# Nanobody mutations at the interface with translation initiation factor 5A

The target was translation initiation factor 5A from *Thermofilum pendens*.

Target sequence: MSTRPEEAGNIKVGSFIVIDGEPCKVVEVEKSKTGKHGSAKARIVGIGFFDGGKRSIVVPTDARVEVPIIKKFTAQVVAFVGDNVQLMNLEDYSTFEIPMPQEEEIKSKLSEGVEVEVWEVMGRHKIMRVRA

Starting nanobody, numbered sequentially along the chain: QVQLVETGGGLVQPGGSLRLSCTASGFTFSSYFMNWVRQAPGKGLEWLSGIASKSGFKYYADSVKGRFTISRDNAKNTLYLQMNSLQPDDTAVYFCAKLNGGGGSVPFGRGGYIWGQGTQVTVSS

The two are predicted to dock like this:
């Protein structure tokens, strides 16, 4: 299970939401009533976790939205193949491959044997920091 | 076409040793993290060991640490597993495996392994 349902009215800045199939970190939430007889609405603005793209939705506060389940683990760099890095999850020994991170503070520290903190979100992986 | 061919299995007495080999073709063997896994009768796959491509760092499951040694010869495109102090619960089909990635660009999402046909190891008195 890669997401869970949540009411839009419960979404807070700093949490995560799926917008157009992309996991996004919420940066803005505005709640309003539309007209004299309109239902309450929530405008939610997020930044794509993987692509950095700004996305928004406007939905009723009682509408059901998806929140990504975030799995966090330590992995180790085990190979470089082309422009990709191969990693092994140290908890279950599964392996996966991601594009070389573009953040210089991460990219410059990657070599075989280095341990990293990884977030898995909706089947995709991102290196969040390099450990020692 | 990627191929992995495991050899070296057989029947051995408890406490005995075997050396498995896996000959690889169809991909740049020296660039990939390589793995040994096994499947005992009626059980799921168990990851045993892995070896890094360049550094040669070796990784072991607790169940085999100290008894099994992984190695590779990149010039011969061959992966090895030296198995010592074998016990009846080591009886399984042993497979070598690589991550099923496209080399230069791998789609995010489901990862998968490519396996050989496996080699049977039977430990019995």
């Amino acid at each position: 299970m890669s997401t869970r349902p949540e009411e839009a009215g419960n979404i807070k800045v700093g949490s995560f939401i799926v917008i157009d199939g992309e996991p996004c970190k919420v940066v803005e939430v505005e709640k309003s009533k539309t007209g004299k007889h309109g239902s309450a609405k929530a405008r939610i603005v997020g930044i794509g976790f993987f692509d950095g793209g700004k996305r928004s939705i406007v939905v009723p506060t009682d509408a059901r939205v998806e929140v990504p389940i975030i799995k966090k683990f330590t992995a180790q760099v085990v190979a470089f193949v082309g422009d990709n890095v191969q990693l092994m999850n140290l908890e279950d020994y599964s392996t996966f491959e991601i594009p070389m991170p573009q953040e210089e503070e991460i990219k410059s520290k990657l070599s075989e044997g280095v341990e990293v903190e990884v977030w898995e979100v909706m089947g995709r992986h991102k290196i969040m920091r390099v450990r020692a | 076409q990627v191929q992995l061919v495991e050899t070296g299995g057989g029947l051995v007495q408890p406490g005995g040793s075997l050396r498995l080999s896996c000959t690889a073709s169809g991909f740049t063997f020296s660039s990939y993290f390589m793995n040994w896994v096994r499947q005992a009768p009626g059980k799921g796959l168990e990851w045993l060991s892995g070896i890094a491509s360049k550094s040669g760092f070796k990784y072991y499951a607790d169940s085999v640490k100290g008894r099994f040694t992984i190695s590779r010869d990149n010039a011969k495109n061959t992966l090895y597993l030296q198995m010592n102090s074998l016990q009846p619960d080591d009886t399984a089909v042993y497979f070598c495996a690589k991550l099923n990635g496209g080399g230069g660009s791998v789609p995010f999402g489901r990862g998968g392994y490519i396996w050989g046909q496996g080699t049977q190891v039977t430990v019995s008195s």

All structures and binding effects described here were predicted by computation, and none was measured.

## CDR2 at target Gln76 and Glu112

The candidate p.Ala52Leu/p.Ser53Ala/p.Tyr59His outperformed the starting design in silico and became the baseline. The longer Leu52 packed against target Val78 and Glu112, which alanine had only grazed, while Ala53 gave up serine's hydrogen bond to Glu112. His59 kept the hydrogen bond to target Gln76 and the packing on Met88, but shed tyrosine's packing on Gln76 and Val78. Better filling at position 52 may have offset these losses, although no mutation was isolated.

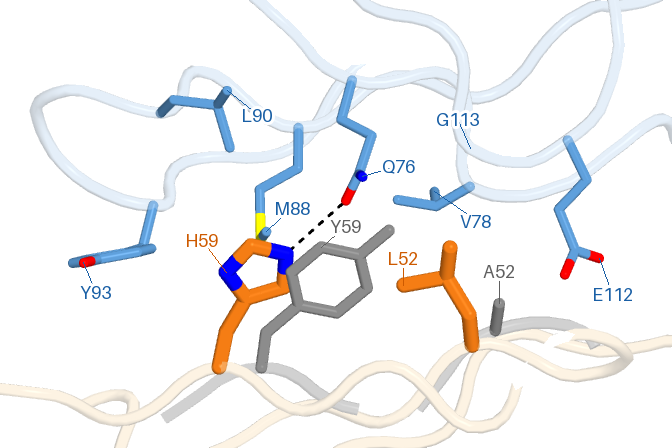
Binder p.Tyr59His and p.Ala52Leu, with old side chains gray, new ones orange, and target residues including Gln76, Val78, Met88 and Glu112 blue. The close-ups each come from a single predicted structure, whose polar contacts are dashed; the description keeps to bonds found in a majority of the models.

With p.Phe57Ile, the modelled interaction got stronger, and the mutation was kept. Isoleucine settled against target Gln76, which phenylalanine had scarcely reached, and in the shifted pose the backbone of binder Ala53 hydrogen-bonded to target Glu112. A compact, branched side chain probably fitted here better than a ring.

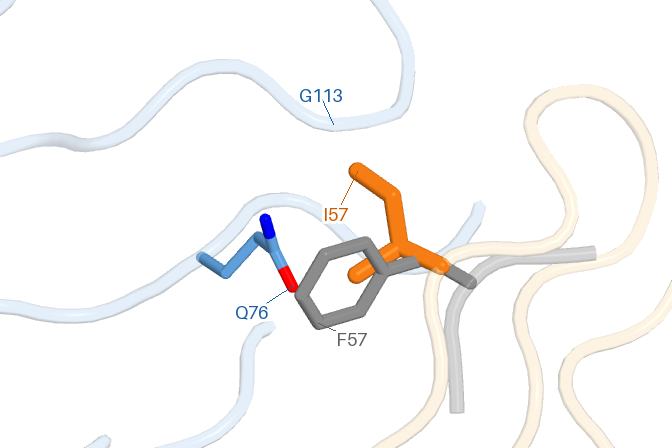
Binder p.Phe57Ile beside target Gln76 and Gly113.

## CDR3 near target Gln86 and Glu97, with the neighbouring loops

The pair p.Ser55Thr/p.Leu99Phe was predicted to improve binding and was carried forward. Thr55 preserved serine's hydrogen bonds to target Glu112 and added packing, plausibly through its extra methyl group. As the pose shifted, the larger Phe99 extended leucine's contacts with target Gln86 and Thr95 to Phe96 and Glu97.

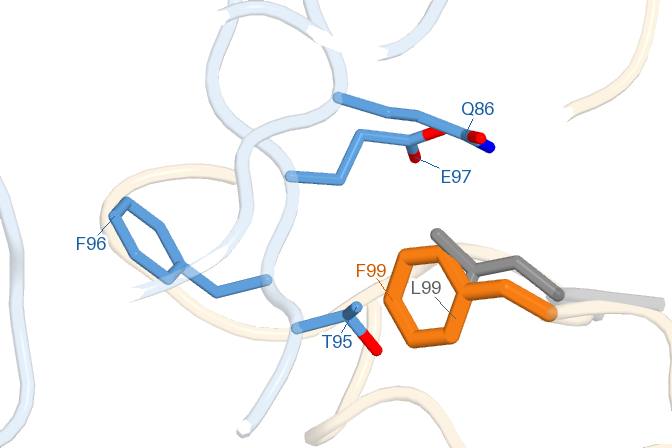
Binder p.Leu99Phe with target Gln86, Thr95, Phe96 and Glu97.

By the model, p.His59Tyr/p.Phe99Leu/p.Ser105Arg was far less likely to bind, and the baseline stood. It replaced both His59, the partner of target Gln76 and Met88, and the broadly packed Phe99. No reliable pose emerged, so contacts could not explain the loss.

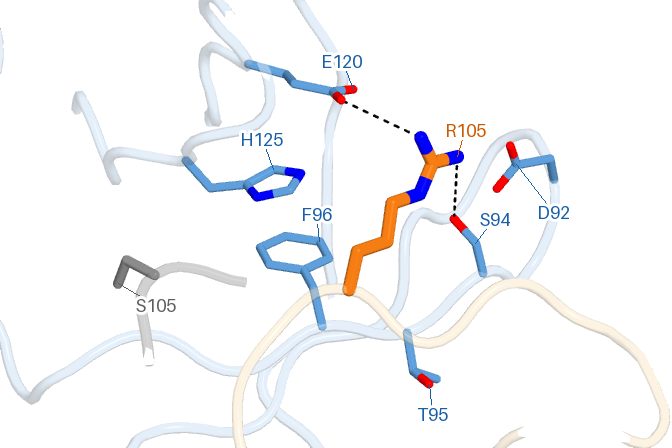
Binder p.Ser105Arg near target Asp92, Ser94, Thr95 and Phe96, with the old binder overlaid on the new pose.

The candidate p.Ile57Ser/p.Gly101Asn underperformed in silico and was dropped. Ser57 lost isoleucine's light contact with target Gln76 and Gly113, and Asn101 only brushed Glu97. CDR3 gained backbone hydrogen bonds, but target Glu112 lost its bond to binder Ala53 and its packing with Thr55. Serine may have been too small to support CDR2.

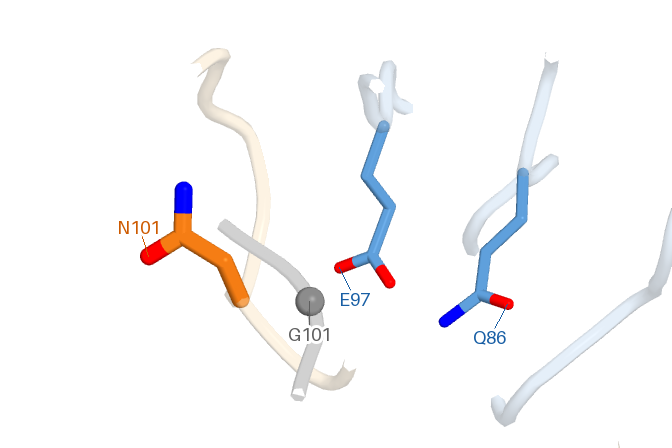
Binder p.Gly101Asn beside target Gln86 and Glu97.

With p.Ile57Arg/p.Phe99Leu/p.Ser105Arg, the modelled interaction got much weaker, leaving the baseline unchanged. Arg57 formed a salt bridge with target Glu115, but Leu99 lacked the ring's packing on target Phe96 and Glu97, and Arg105 approached the like charge of target Arg124. The pose moved, and binder Tyr32 came off target Val81. Lost packing and repulsion may have outweighed the salt bridge.

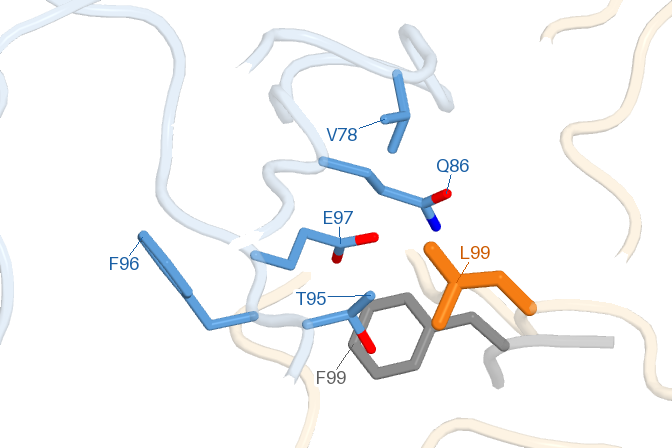
Binder p.Phe99Leu with target Val78, Gln86, Thr95, Phe96 and Glu97.

The combination p.Ser31Lys/p.Asn100Gly/p.Tyr113Asp was more likely to bind, by the model, and became the baseline. The new residues touched little: Lys31 grazed target Ala79 as serine had, Gly100 skimmed target Gln86 and Glu97, and Asp113 lost tyrosine's faint contacts. In the shifted pose, binder Phe99 traded some packing for a backbone hydrogen bond to target Gln86, and binder Gly101 replaced Gly102 in bonding to target Glu97. The benefit may therefore have come indirectly, from a resettled CDR3.

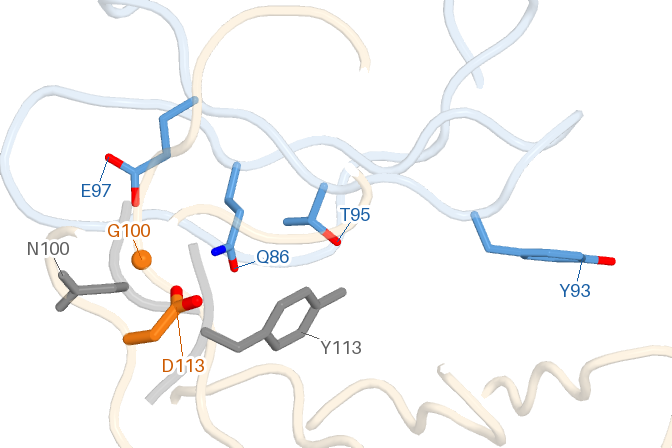
Binder p.Tyr113Asp and p.Asn100Gly with target Gln86, Tyr93, Thr95 and Glu97.

## The target face around Val78, Val81 and Met88

The candidate p.Tyr32Leu/p.Lys54Asn roughly matched the baseline in silico and was not kept. Leu32 lost tyrosine's packing on target Val81, while Asn54 added a side-chain hydrogen bond and packing to the existing backbone bond with target Glu112. The two effects may have cancelled.

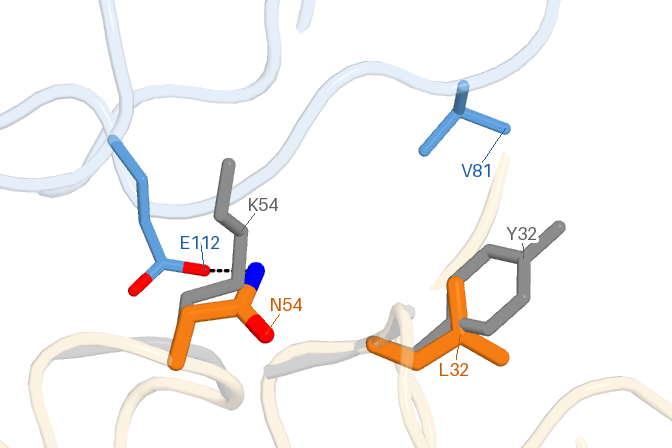
Binder p.Lys54Asn and p.Tyr32Leu with target Val81 and Glu112.

The combination p.Ile57Arg/p.His59Tyr/p.Gly100Asn was predicted to impair binding severely and was discarded. Both binder residues that had engaged target Gln76 became bulkier. Crowding was possible, but the pose was too uncertain to show it.

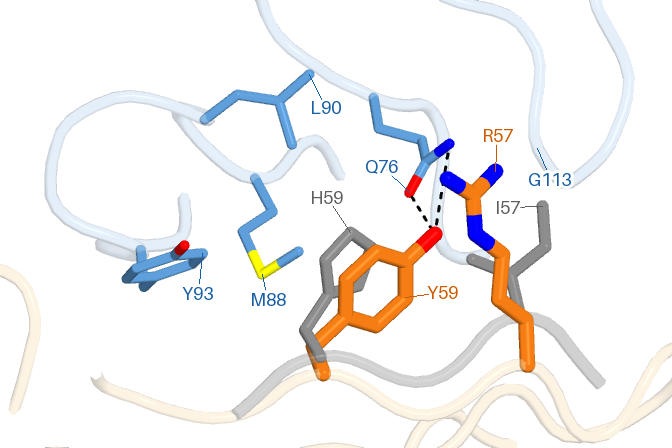
Binder p.His59Tyr and p.Ile57Arg near target Gln76, Met88, Tyr93 and Gly113.

Alone, p.Gly100Asn left the modelled interaction about as strong as before, and glycine stayed. Either residue touched target Gln86 and Glu97 only lightly. Binder Gly104 gained a backbone hydrogen bond to target Ser94, while binder Gly101 lost its bond and Ile57 its packing. This neutrality suggested that the preceding loss arose mainly at position 57, 59 or both.

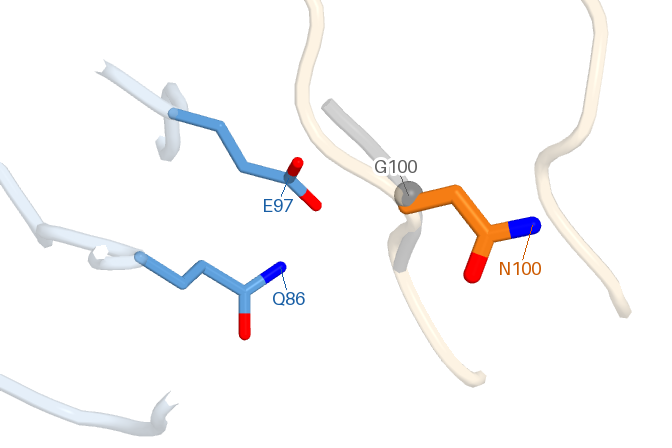
Binder p.Gly100Asn beside target Gln86 and Glu97.

The candidate p.Phe33Ile/p.Thr55Glu/p.Gly100Leu greatly underperformed in silico and was set aside. It could not be placed with confidence, so any explanation was tentative. Ile33 removed a ring that had rested on target Val78 and Met88, and Glu55 put a negative charge where threonine had hydrogen-bonded to the target's acidic Glu112.

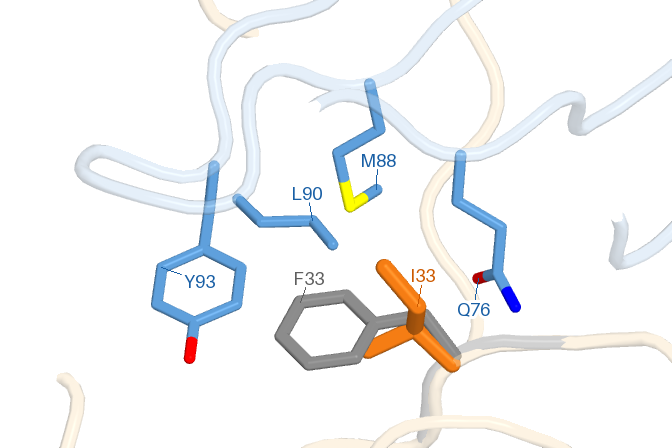
Binder p.Phe33Ile near target Gln76, Met88, Leu90 and Tyr93, with the old binder overlaid on the new pose.

By the model, p.Ala53Ser/p.His59Tyr/p.Ser105Gly was much less likely to bind, so the baseline held. Positions 53 and 105 made little or no contact before or after. Tyr59 still hydrogen-bonded to target Gln76 but packed on it instead of Tyr93, and binder Ile57 lost its own packing there as the pose shifted. The larger ring may have competed with Ile57 for space.

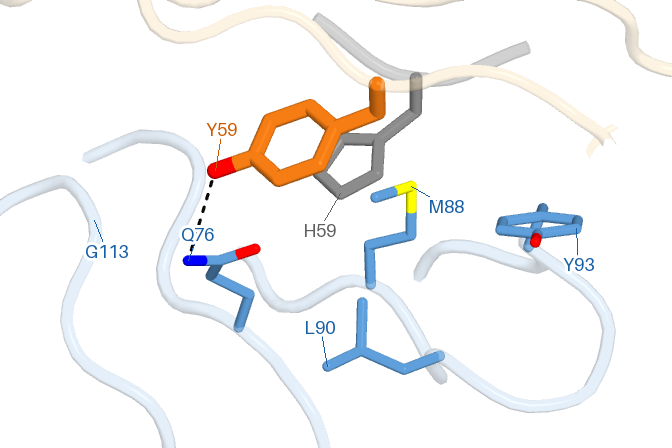
Binder p.His59Tyr with target Gln76, Met88, Leu90, Tyr93 and Gly113.

With p.His59Tyr/p.Phe99Leu/p.Gly100Asn, the modelled interaction got far weaker, and none of the mutations was retained. Tyr59 exchanged packing on target Tyr93 for Gln76 and Leu90, and Leu99 lost the packing on target Thr95. Binder Thr55 and Ile57 also lost packing in the altered pose. New CDR3 hydrogen bonds, including one from the Asn100 backbone to target Gln86, apparently did not compensate.

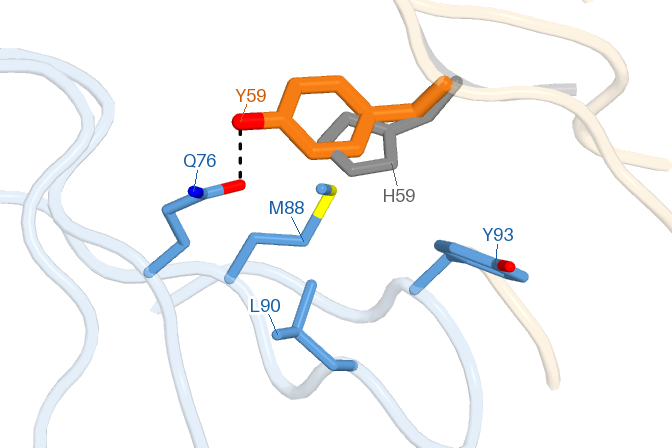
Binder p.His59Tyr with target Gln76, Met88, Leu90 and Tyr93.

The pair p.His59Ser/p.Phe99Thr was predicted to impair binding greatly and was dropped. Ser59 lost histidine's hydrogen bond to target Gln76 and its packing on Met88 and Tyr93, and the pose moved. Thr99 still packed on target Thr95 and hydrogen-bonded to Gln86. Serine seemed too short for its site, although removing the Phe99 ring could also have mattered.

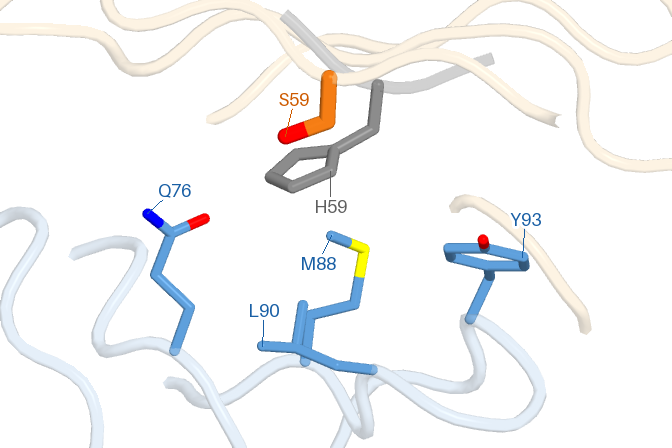
Binder p.His59Ser with target Gln76, Met88, Leu90 and Tyr93.

## The glycine-rich stretch of CDR3 and target Asp92 to Glu97

The candidate p.Gly100Asn/p.Gly103Ser/p.Ser105Arg was about as likely to bind as the baseline, by the model, and was not adopted. From positions that had lacked stable contacts, Ser103 made a backbone hydrogen bond with target Thr95, and Arg105 lay along target Asp92, Tyr93 and Ser94, bonding to the Asp92 backbone. The cost of ordering a flexible loop may have offset these gains. Arg105, present in earlier large losses, was thus tolerated in this setting.

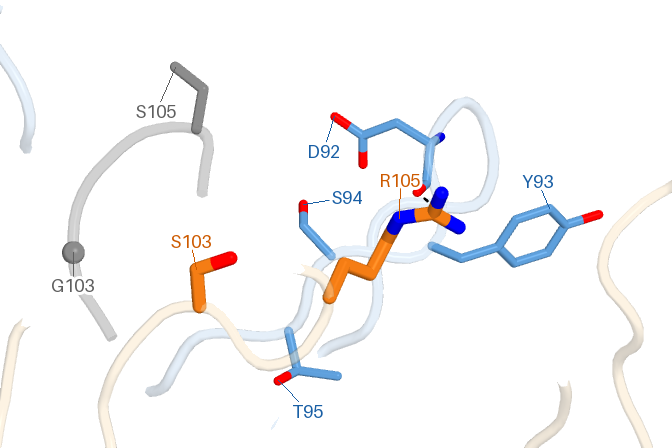
Binder p.Ser105Arg and p.Gly103Ser near target Asp92 to Thr95, with the old binder overlaid on the new pose.

The pair p.Val106Asn/p.Phe108Gly slightly outperformed the baseline in silico and replaced it. Val106 had only grazed target Ser94, and neither Phe108 nor the new residues held a lasting contact. The contacts did not explain the small gain.

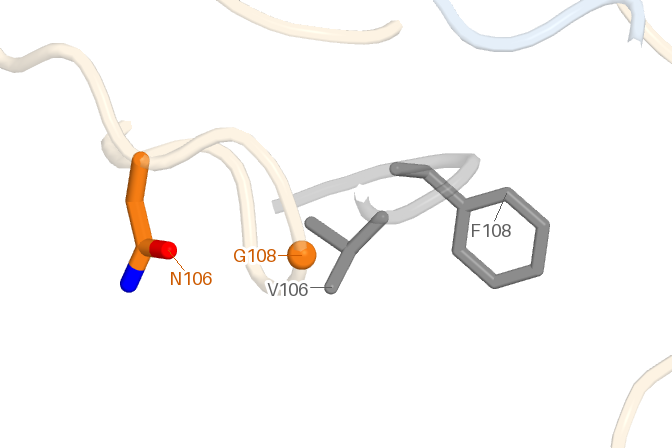
Binder p.Val106Asn and p.Phe108Gly, with the old binder overlaid on the new pose and no target residue near enough to draw.

With p.His59Tyr/p.Phe99Leu/p.Gly109Ser, the modelled interaction got much weaker, and the baseline remained. Leu99 kept the backbone bond to target Gln86, and Ser109 gained a hydrogen bond to the target Glu97 backbone, but Tyr59 again lacked packing on target Tyr93. The pose shifted, and binder Tyr32, Phe33 and Thr55 lost packing on target Val81, Thr95 and Glu112, respectively, suggesting a poorer fit across the interface.

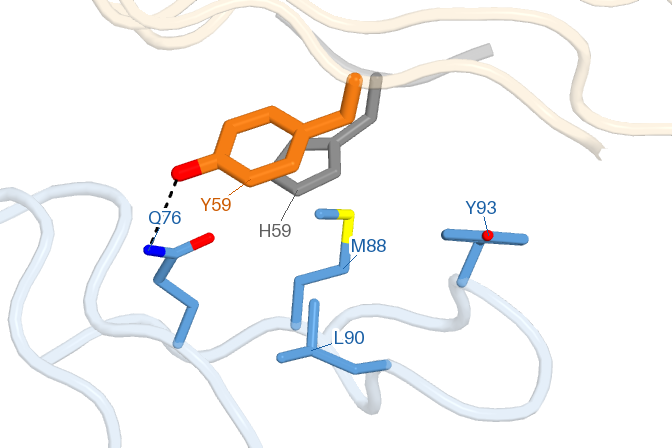
Binder p.His59Tyr with target Gln76, Met88, Leu90 and Tyr93.

## The interface as a whole

The best design was the baseline reached with p.Val106Asn/p.Phe108Gly. It far outperformed the starting nanobody in silico, and its interface was predicted with confidence.

Final sequence: QVQLVETGGGLVQPGGSLRLSCTASGFTFSKYFMNWVRQAPGKGLEWLSGILAKTGIKHYADSVKGRFTISRDNAKNTLYLQMNSLQPDDTAVYFCAKFGGGGGSNPGGRGGDIWGQGTQVTVSS

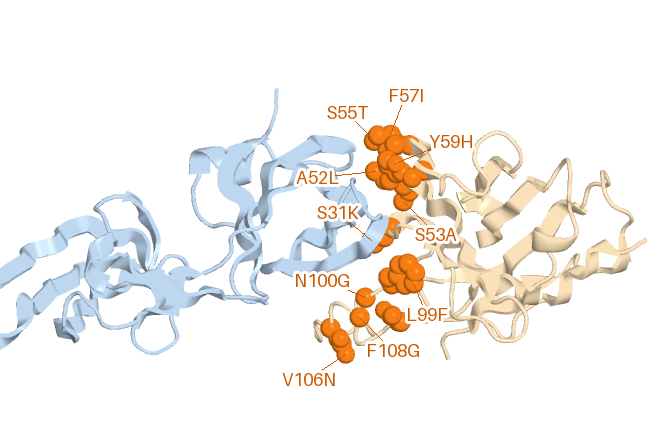
The final complex, with the target pale blue, the binder pale orange, and side chains that differ from the start as orange spheres.

The predictions favored hydrophobic cover for the target's strands: binder Tyr32 on target Val81, Phe33 on Val78, Met88 and Thr95, framework Trp47 on Tyr93, and Leu52 on Val78. At target Glu112, they favored backbone hydrogen bonds from binder positions 54 and 55, together with a small hydroxyl-bearing side chain such as Thr55. Beside target Gln76, they favored a medium-sized aliphatic residue, and binder Ile57 was the only improvement isolated by a single mutation.

They also favored binder His59, a compact polar ring that bonded to target Gln76 while packing on Met88 and Tyr93, and an aromatic Phe99 in a CDR3 whose backbone bonded to target Gln86 and Glu97. Every candidate that replaced His59 or Phe99 fared far worse in silico, although neither was changed alone.

With the same caution about combined mutations, the predictions argued against tyrosine or serine at binder position 59, leucine or threonine at 99, arginine or serine at 57, and the grouping of Ile33, Glu55 and Leu100. Extra hydrogen bonds or a salt bridge brought no predicted gain in candidates that also loosened CDR2 packing on target Gln76 or Glu112.